Reading an antibody interface with a bacterial Rieske protein

The starting design is an antibody Fv, made of a heavy domain (VH) and a light domain (VL), modelled against a loop-rich patch of a bacterial Rieske domain-containing protein. All structures and binding outcomes here are computed predictions, and none comes from an experiment.

Target sequence: MYNLKSMNIEATEKIIKKDKEERDITWEFLATVDELKKKGQLTKWIKDHDILLYEYEGEIKAISNVCRHFGGPVGFHKAKNGVFTCLWHNWQFSCKDGSCITHPSLPLRQYDLKIIDGKIYINLLG

Starting design: VH: QVQLQQSGPRLVRPSQTLSLTCAISGDSISNILNTWSWIRQSPSRGLEWLGRTFSFYRRPNDYAVSVKSRITVNPDTSRNQFTLQLNSVTPEDTALYYCARYSAGDGFTEIWGQGTLVTVSS VL: QSALTQPASVSGSPGQSITISCTGTSSNIEDLDHVSWYQQHPDKAPKVLLYEVSKRPSGVSSRFSGSKSGNTASLTISGLQAEDQADYHCSSYTIDNHWVFGGGTKLTVL

Computed backbone of the complex, before any changes:
Amino acid sequence: MYNLKSMNIEATEKIIKKDKEERDITWEFLATVDELKKKGQLTKWIKDHDILLYEYEGEIKAISNVCRHFGGPVGFHKAKNGVFTCLWHNWQFSCKDGSCITHPSLPLRQYDLKIIDGKIYINLLG
Amino acid sequence: QVQLQQSGPRLVRPSQTLSLTCAISGDSISNILNTWSWIRQSPSRGLEWLGRTFSFYRRPNDYAVSVKSRITVNPDTSRNQFTLQLNSVTPEDTALYYCARYSAGDGFTEIWGQGTLVTVSS
Amino acid sequence: QSALTQPASVSGSPGQSITISCTGTSSNIEDLDHVSWYQQHPDKAPKVLLYEVSKRPSGVSSRFSGSKSGNTASLTISGLQAEDQADYHCSSYTIDNHWVFGGGTKLTVL
Repeated sequence: MYNLKSMNIEATEKIIKKDKEERDITWEFLATVDELKKKGQLTKWIKDHDILLYEYEGEIKAISNVCRHFGGPVGFHKAKNGVFTCLWHNWQFSCKDGSCITHPSLPLRQYDLKIIDGKIYINLLG
Repeated sequence: QVQLQQSGPRLVRPSQTLSLTCAISGDSISNILNTWSWIRQSPSRGLEWLGRTFSFYRRPNDYAVSVKSRITVNPDTSRNQFTLQLNSVTPEDTALYYCARYSAGDGFTEIWGQGTLVTVSS
Repeated sequence: QSALTQPASVSGSPGQSITISCTGTSSNIEDLDHVSWYQQHPDKAPKVLLYEVSKRPSGVSSRFSGSKSGNTASLTISGLQAEDQADYHCSSYTIDNHWVFGGGTKLTVL
């Protein structure tokens, strides 16, 4: 999925969309690339998901903004040195993959994204 | 001293909406370290968490799966209170209802209201 | 049916230690450290005794201790006193951002 340039992008996107619809999954618009570039990171509330959207090492990524400790806001502060620190109890999560530095068995959910024409879409079901 | 004072009707008829209010004193609903919950207790089900709300930042409420289709929890910052609405009640919703505050700021302190016994019957 | 299983009742004599169990699954007990314990006297709201398996809030007696092994958490009350006679509940904050409770345990002090 993340290596769309090695494939026919239109055919791949159609296949992914078709497959998701057959499994009762819909891609949702989340934000524009320009909005993300301007702010560096965003939190978005969409269909009962609290999403932390950001850029890390040239890649656009999304993880849950809900701390695995007690549900505090992970992305309240800007990431520093590749790490998000939750507002409530300072649990720390890697920007790379959402892994929890503070409690390694409790990573944040990573969300699949696709980018079409400067628009970022998220899969909330899978 | 933080206190949660509950109010609302104690008798509700089947198919109607159960509505309860939890008034907060000694703390603010907008405190960035707090979240606000409703829990109920019955002899058949024991303690059952229903849902929670946040007031200080935008985030979806968390609701228990068993009531998600019928529940709404709303903060009211102007009155420093929060409400429970539970639609389409049945006698199985008869329970002792509690509101509660969790605070991240002082060692996971939880403050519970006194409880309101709500009976659902004709 | 409660998501967490507790014995319906336990009893002990003053001065003894007793243990109350709380059994769940990998998704709510074994893989997580989110277990809390509550004491509830008649006609009162529950009061938090322990959180994160074994941590005590300020003001809670050190006679209350907690542990976890596999999918079972335990509350131990040492030096049992008459005032400990109450209902005891366990809960956990789950990977789905929900709370689940045990069915409760009535402790009788003989």

Numbering runs sequentially along each chain, not by an antibody scheme. Binder residues are marked VH or VL, and unmarked residues belong to the target.

VH CDR-H1 lies against Leu87 and Trp88, while CDR-H2 reaches from Trp88 across Phe70, Gly71 and Pro73 to Trp45, Asp48 and Asp50. CDR-H3 meets Trp88 and His89 and joins the VL loops around His69 and Phe70. VL CDR-L1 also reaches His103 and Leu106. Each variant is built on and compared with the reference, the best design so far.

Q: What does VL N97L do in CDR-L3?

A: Predicted binding is about the same. The asparagine only grazes Val66, whereas leucine rests against Phe70. Elsewhere, VH Arg52 loses its hydrogen bond to the Phe70 backbone, so gains and losses may cancel. The starting design remains the reference.

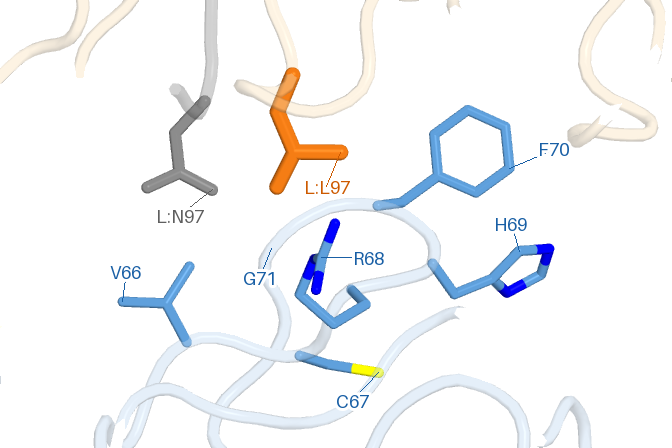
VL N97L beside the target stretch from Val66 to Gly71, with the old side chain gray, the new one orange and target residues blue. Here and below, any dashes link polar atoms that lie close in one sampled model; the discussion ignores those that don't recur across predictions.

Q: How does VL Y93N, in the same loop, fare?

A: It is computed to be unfavorable and is dropped. Tyrosine lies against both His69 and Phe70. Asparagine still touches Phe70 and hydrogen-bonds to the His69 backbone, but that bond apparently cannot replace a broad aromatic surface.

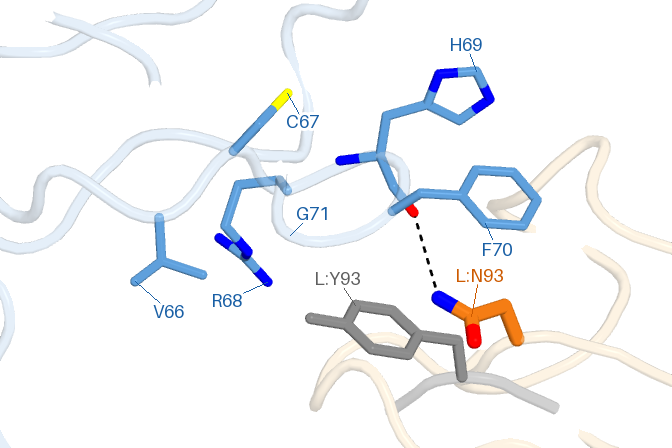
VL Y93N with target residues Val66 to Gly71, including His69 and Phe70.

Q: What follows from VH R52W + VH Y102R?

A: Predicted binding is weaker, so the reference stands. In CDR-H2, tryptophan loses arginine's hydrogen bond to the Phe70 backbone. In CDR-H3, arginine gives up tyrosine's packing against Phe70, Trp88 and His89 and its hydrogen bond to His89. Both new residues merely brush Phe70, and either could be responsible.

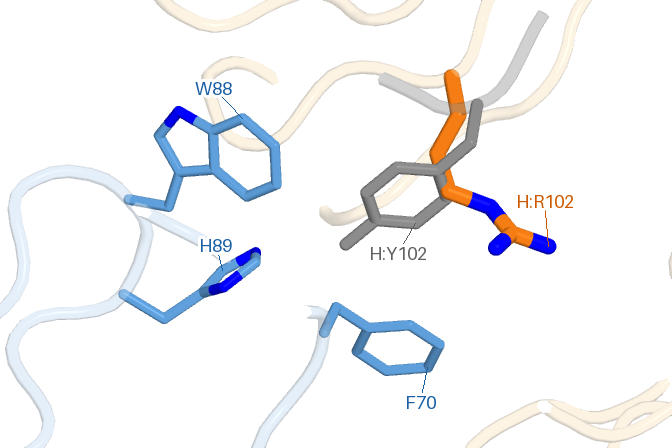
VH Y102R with target Phe70, Trp88 and His89.

Q: What about two phenylalanines, VL L32F + VL W99F?

A: The pair is level with the reference by the score and is not kept. VL position 32 in CDR-L1 still contacts Leu106, and VL position 99 in CDR-L3 still contacts Phe70. Each hydrophobic side chain seems able to stand in for its predecessor.

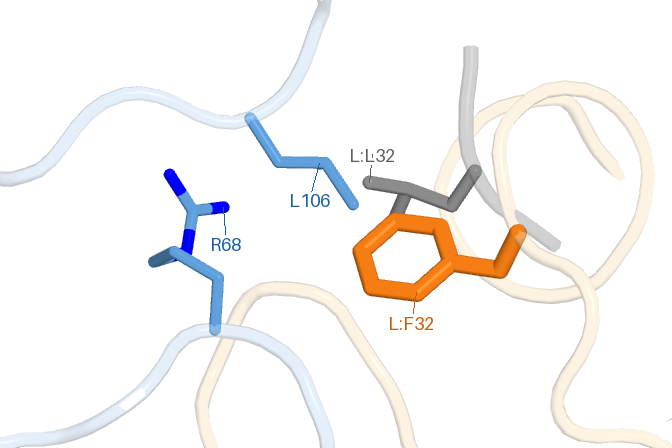
VL L32F with target Arg68 and Leu106.

Q: How does VH A104L + VL I95D compare?

A: It is inferior by the score and is set aside. In CDR-H3, leucine touches Trp88 and His89, as alanine does. In CDR-L3, aspartate turns isoleucine's packing against Arg68 into a salt bridge. VH Tyr102 loses contact with Trp88. Crowding by leucine or the cost of stripping water from aspartate could explain the result.

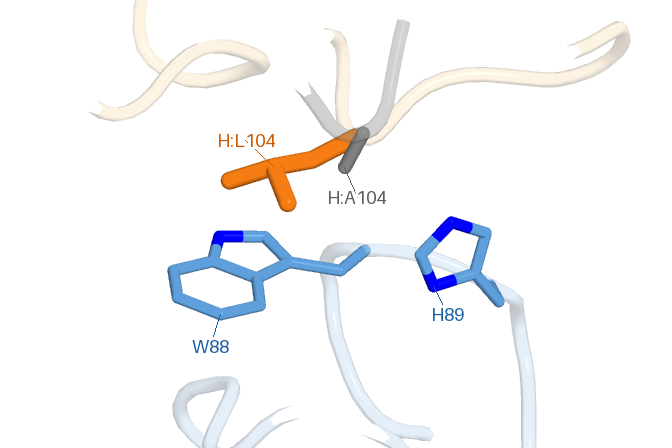
VH A104L with target Trp88 and His89.

Q: What happens with VL D33Y + VL N97L?

A: Predicted binding hardly changes, and neither replacement is kept. The CDR-L1 tyrosine preserves aspartate's hydrogen bond to His103 and adds packing against Trp91, His103 and Leu106, while leucine only skims the stretch from Val66 to Gly71. Losses may offset this, as VL Trp99 leaves Phe70 and VH Lys68 loses its salt bridge to Asp48.

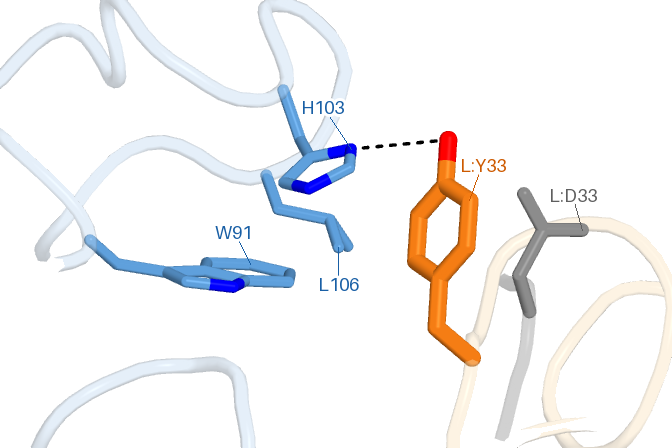
VL D33Y with target Trp91, His103 and Leu106.

Q: What is the effect of VH Y102G?

A: The replacement is computed to be unfavorable and is discarded. Glycine has no side chain to cover Phe70, Trp88 and His89 or to hydrogen-bond with His89. Made alone, this change suggests that the tyrosine matters, although glycine may also loosen CDR-H3.

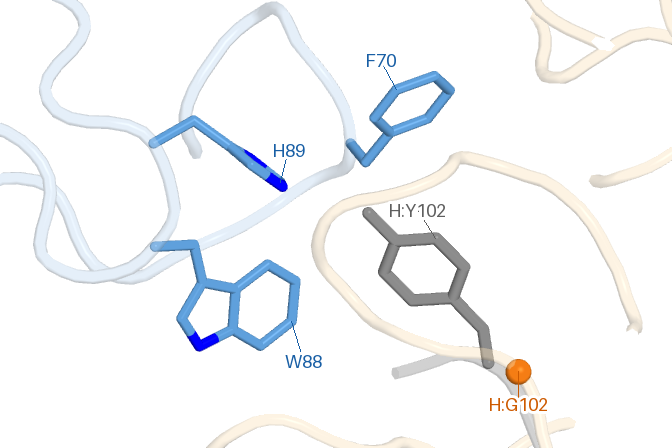
VH Y102G with target Phe70, Trp88 and His89.

Q: And two tyrosines, VH R59Y + VL I95Y?

A: Predicted binding is weaker, and the reference holds. The CDR-H2 arginine lies against Asp50 and Val66 and hydrogen-bonds to the Gly71 backbone, whereas tyrosine makes only a backbone hydrogen bond to Trp45. VL Tyr95 keeps Arg68, adds a backbone hydrogen bond to it and reaches Leu106. The lost arginine is thus the likelier cause, though it is not isolated.

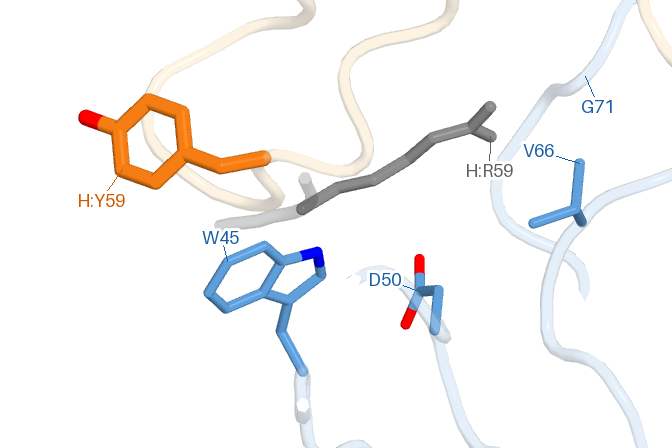
VH R59Y with target Trp45, Asp50, Val66 and Gly71.

Q: What does VH F108V do in CDR-H3?

A: It is computed to be about neutral and is not carried forward. Phenylalanine touches His69 and Phe70, while valine has no lasting contact with the target. VL His34 picks up Phe70 and CDR-H1 gains packing against Phe76 and Leu87, which may compensate.

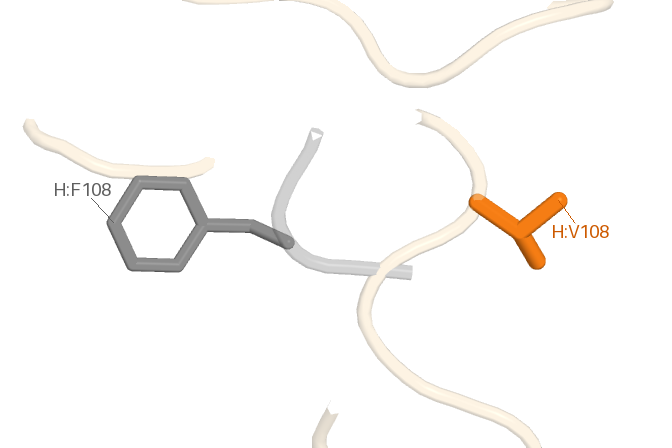
VH F108V, with the old binder overlaid on the new pose and no target residue near enough to draw.

Q: Where does VH L33F + VL I95L land?

A: It is superior by the score and becomes the reference. In CDR-H1, leucine scarcely reaches Trp88, but the larger phenylalanine settles against Leu87 and Trp88. In CDR-L3, the new leucine trades Arg68 for Leu106, and nearby VL Tyr93 gains a hydrogen bond to the Phe70 backbone. Better hydrophobic matching plausibly outweighs lost hydrogen bonds to Arg68 and His69, but neither replacement can be credited alone.

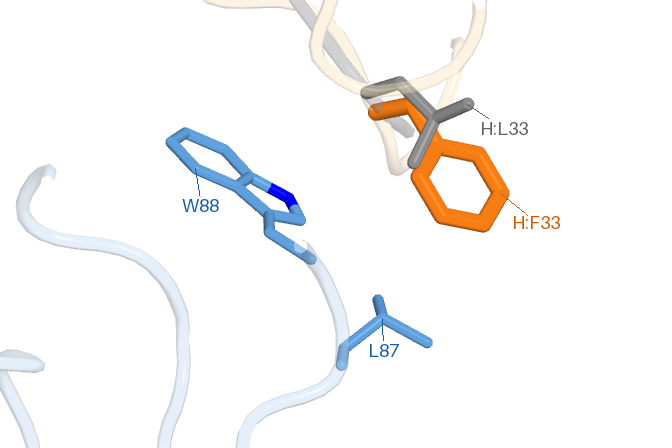
VH L33F with target Leu87 and Trp88.

Q: What comes of VL L32D + VL N97Y?

A: Predicted binding is far weaker, and the pair is dropped. VL Leu32 rests against Trp91 in this reference, while aspartate only grazes Arg68. Tyrosine packs against Val66 and Arg68 where asparagine makes glancing contacts, but CDR-H2 loses packing at Trp45, His49 and Asp50. Either a charge in a hydrophobic spot or a shift forced by the bulky ring could be at fault.

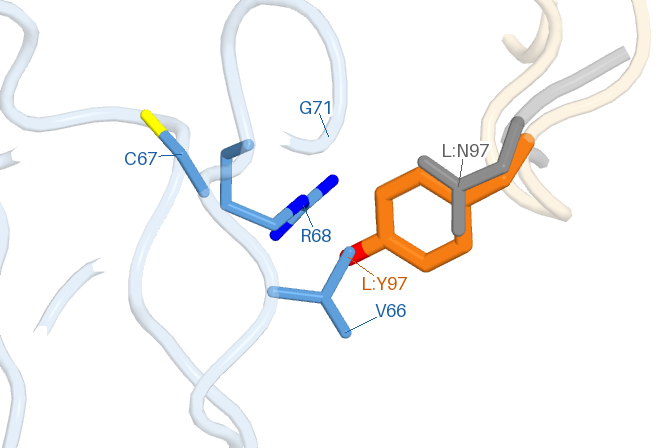
VL N97Y with target Val66, Cys67, Arg68 and Gly71.

Q: How does VL D31E fare in CDR-L1?

A: It is computed to be favorable and joins VH L33F + VL I95L in the reference. Aspartate just brushes Leu106, whereas glutamate hydrogen-bonds to Ser105 and makes a backbone hydrogen bond to His103. The charge is unchanged, so the extra reach probably helps.

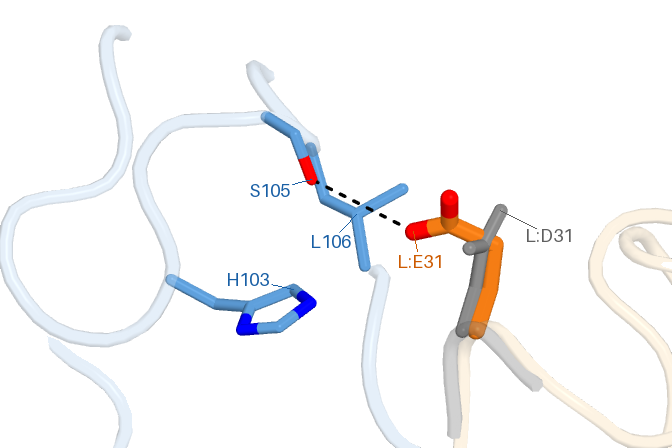
VL D31E with target His103, Ser105 and Leu106.

Q: What does VH Y57S + VH R59W do in CDR-H2?

A: The variant is far inferior by the score and is rejected. Serine loses tyrosine's hydrogen bond to Asp50 and its packing against Pro73, leaving a faint touch on Thr43. Tryptophan keeps neither of arginine's partners, Asp50 and the Gly71 backbone. Neighbouring VH Pro60 also loses Asp48, His49 and Asp50, suggesting that this part of the loop lifts away.

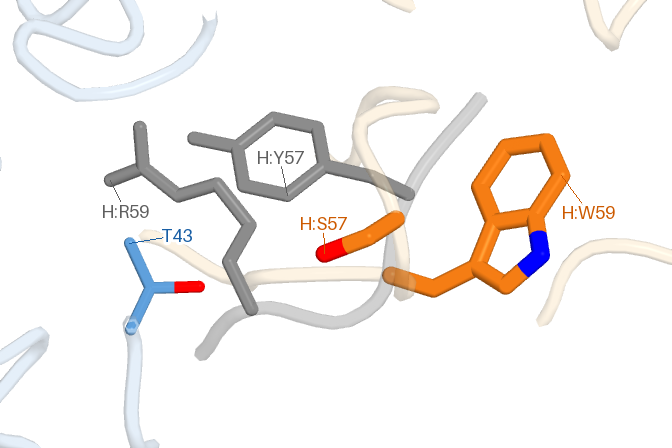
VH Y57S + VH R59W near target Thr43, with the old binder overlaid on the new pose.

Q: What about VH F56I, also in CDR-H2?

A: Predicted binding is weaker, so phenylalanine stays. Its ring spans Pro73, Phe76 and Trp88, while isoleucine holds none of them steadily. Hydrophobicity alone seems insufficient here without the ring's reach and flat face.

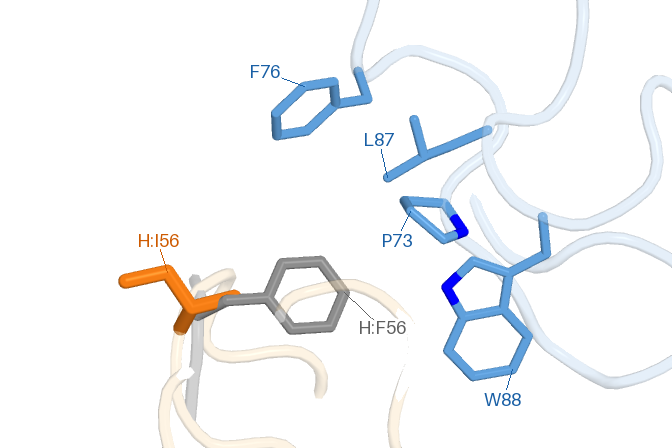
VH F56I with target Pro73, Phe76, Leu87 and Trp88.

Q: How does the same loop take VH R58P?

A: The variant roughly ties by the score, leaving the reference unchanged. Proline lies against Trp45 just as arginine does, so this contact appears not to need a positive charge.

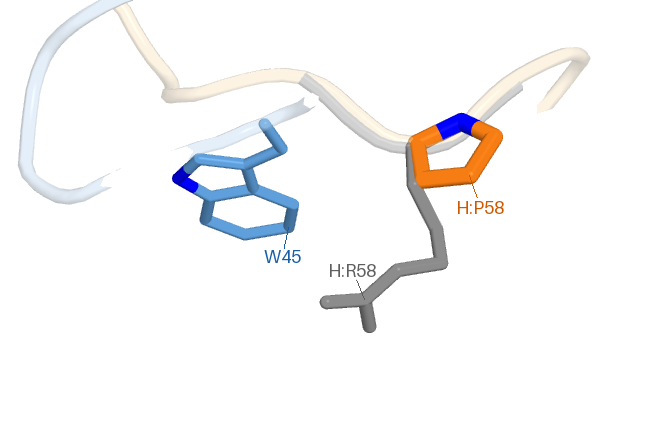
VH R58P with target Trp45.

Q: What results from VH R52Y?

A: It is computed to be strongly unfavorable and is not kept. Arginine donates a hydrogen bond to the Phe70 backbone, whereas tyrosine finds no stable partner on the target. VH Phe56 also loses Pro73 and Trp88, and VH Ile32 loses Phe76. The arginine may therefore help seat the surrounding loops as well as supply its own bond.

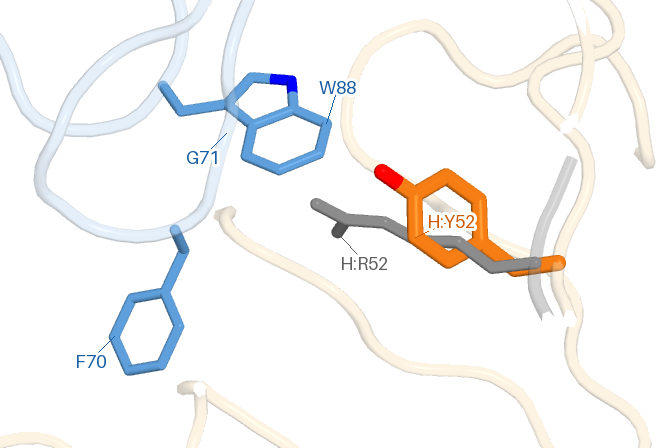
VH R52Y with target Phe70, Gly71 and Trp88.

Q: How does VH A104S + VL H34F compare?

A: Predicted binding is much weaker, and the reference stands. In CDR-H3, serine keeps alanine's contact with Trp88 and adds His89. In CDR-L1, phenylalanine keeps His69 and Phe70 and adds Trp91, but cannot form histidine's hydrogen bond to the His69 backbone. That loss may matter, as may VH Pro60 parting from Asp48, His49 and Asp50, but the two replacements cannot be separated.

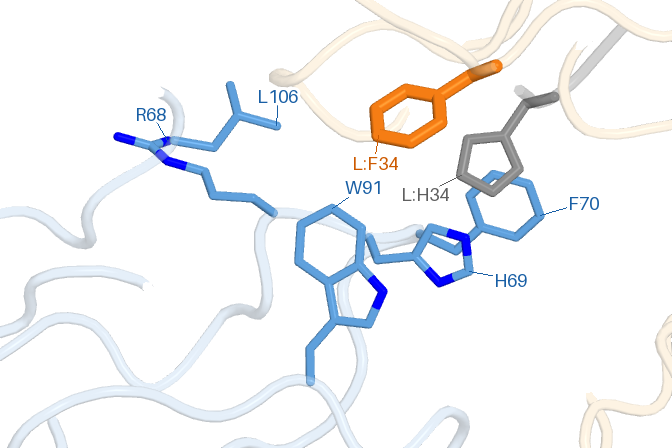
VL H34F with target Arg68, His69, Phe70, Trp91 and Leu106.

The best design overall carries VH L33F + VL D31E + VL I95L. Its predicted binding is far stronger than that of the starting design, and its interface is modelled with confidence.

Final design: VH: QVQLQQSGPRLVRPSQTLSLTCAISGDSISNIFNTWSWIRQSPSRGLEWLGRTFSFYRRPNDYAVSVKSRITVNPDTSRNQFTLQLNSVTPEDTALYYCARYSAGDGFTEIWGQGTLVTVSS VL: QSALTQPASVSGSPGQSITISCTGTSSNIEELDHVSWYQQHPDKAPKVLLYEVSKRPSGVSSRFSGSKSGNTASLTISGLQAEDQADYHCSSYTLDNHWVFGGGTKLTVL

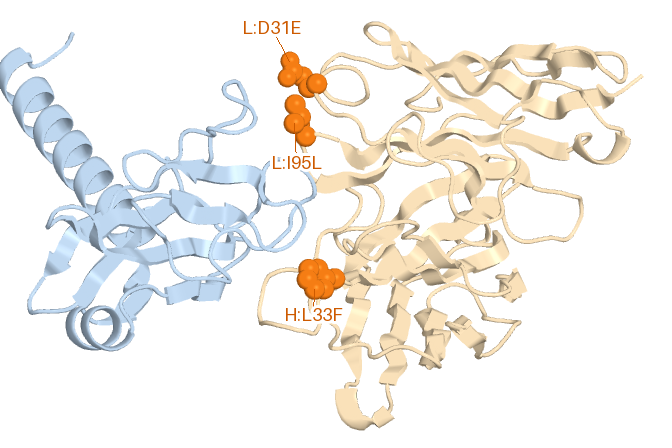
The whole final complex, with the target pale blue, the binder pale orange and the side chains that differ from the start as orange spheres.

Against this target, the predictions favor aromatic cover over the patch around Phe70 and Trp88. Single replacements support a tyrosine at VH 102, meeting Phe70 and His89, a tyrosine at VL 93 beside Phe70, and a phenylalanine at VH 56 spanning Pro73, Phe76 and Trp88. They also favor hydrogen-bond donors facing the backbone from His69 to Gly71. VH Arg52 is the clearest case, while the evidence for VH Arg59 and VL His34, like that for VH Tyr57 at Asp50, comes only from paired replacements.

Around this core, the predictions favor glutamate at VL 31 to reach His103 and Ser105, and the hydrophobic pair VH Phe33 and VL Leu95 against Leu87 and Leu106. VH 58, VH 108 and VL 99 tolerate the replacements tried. The changes to avoid are shrinking the key aromatics and exchanging the donors that face the target backbone for bulky rings. An added contact or salt bridge is no guarantee of stronger predicted binding, especially when CDR-H2 loses its hold on the region from Trp45 to Asp50.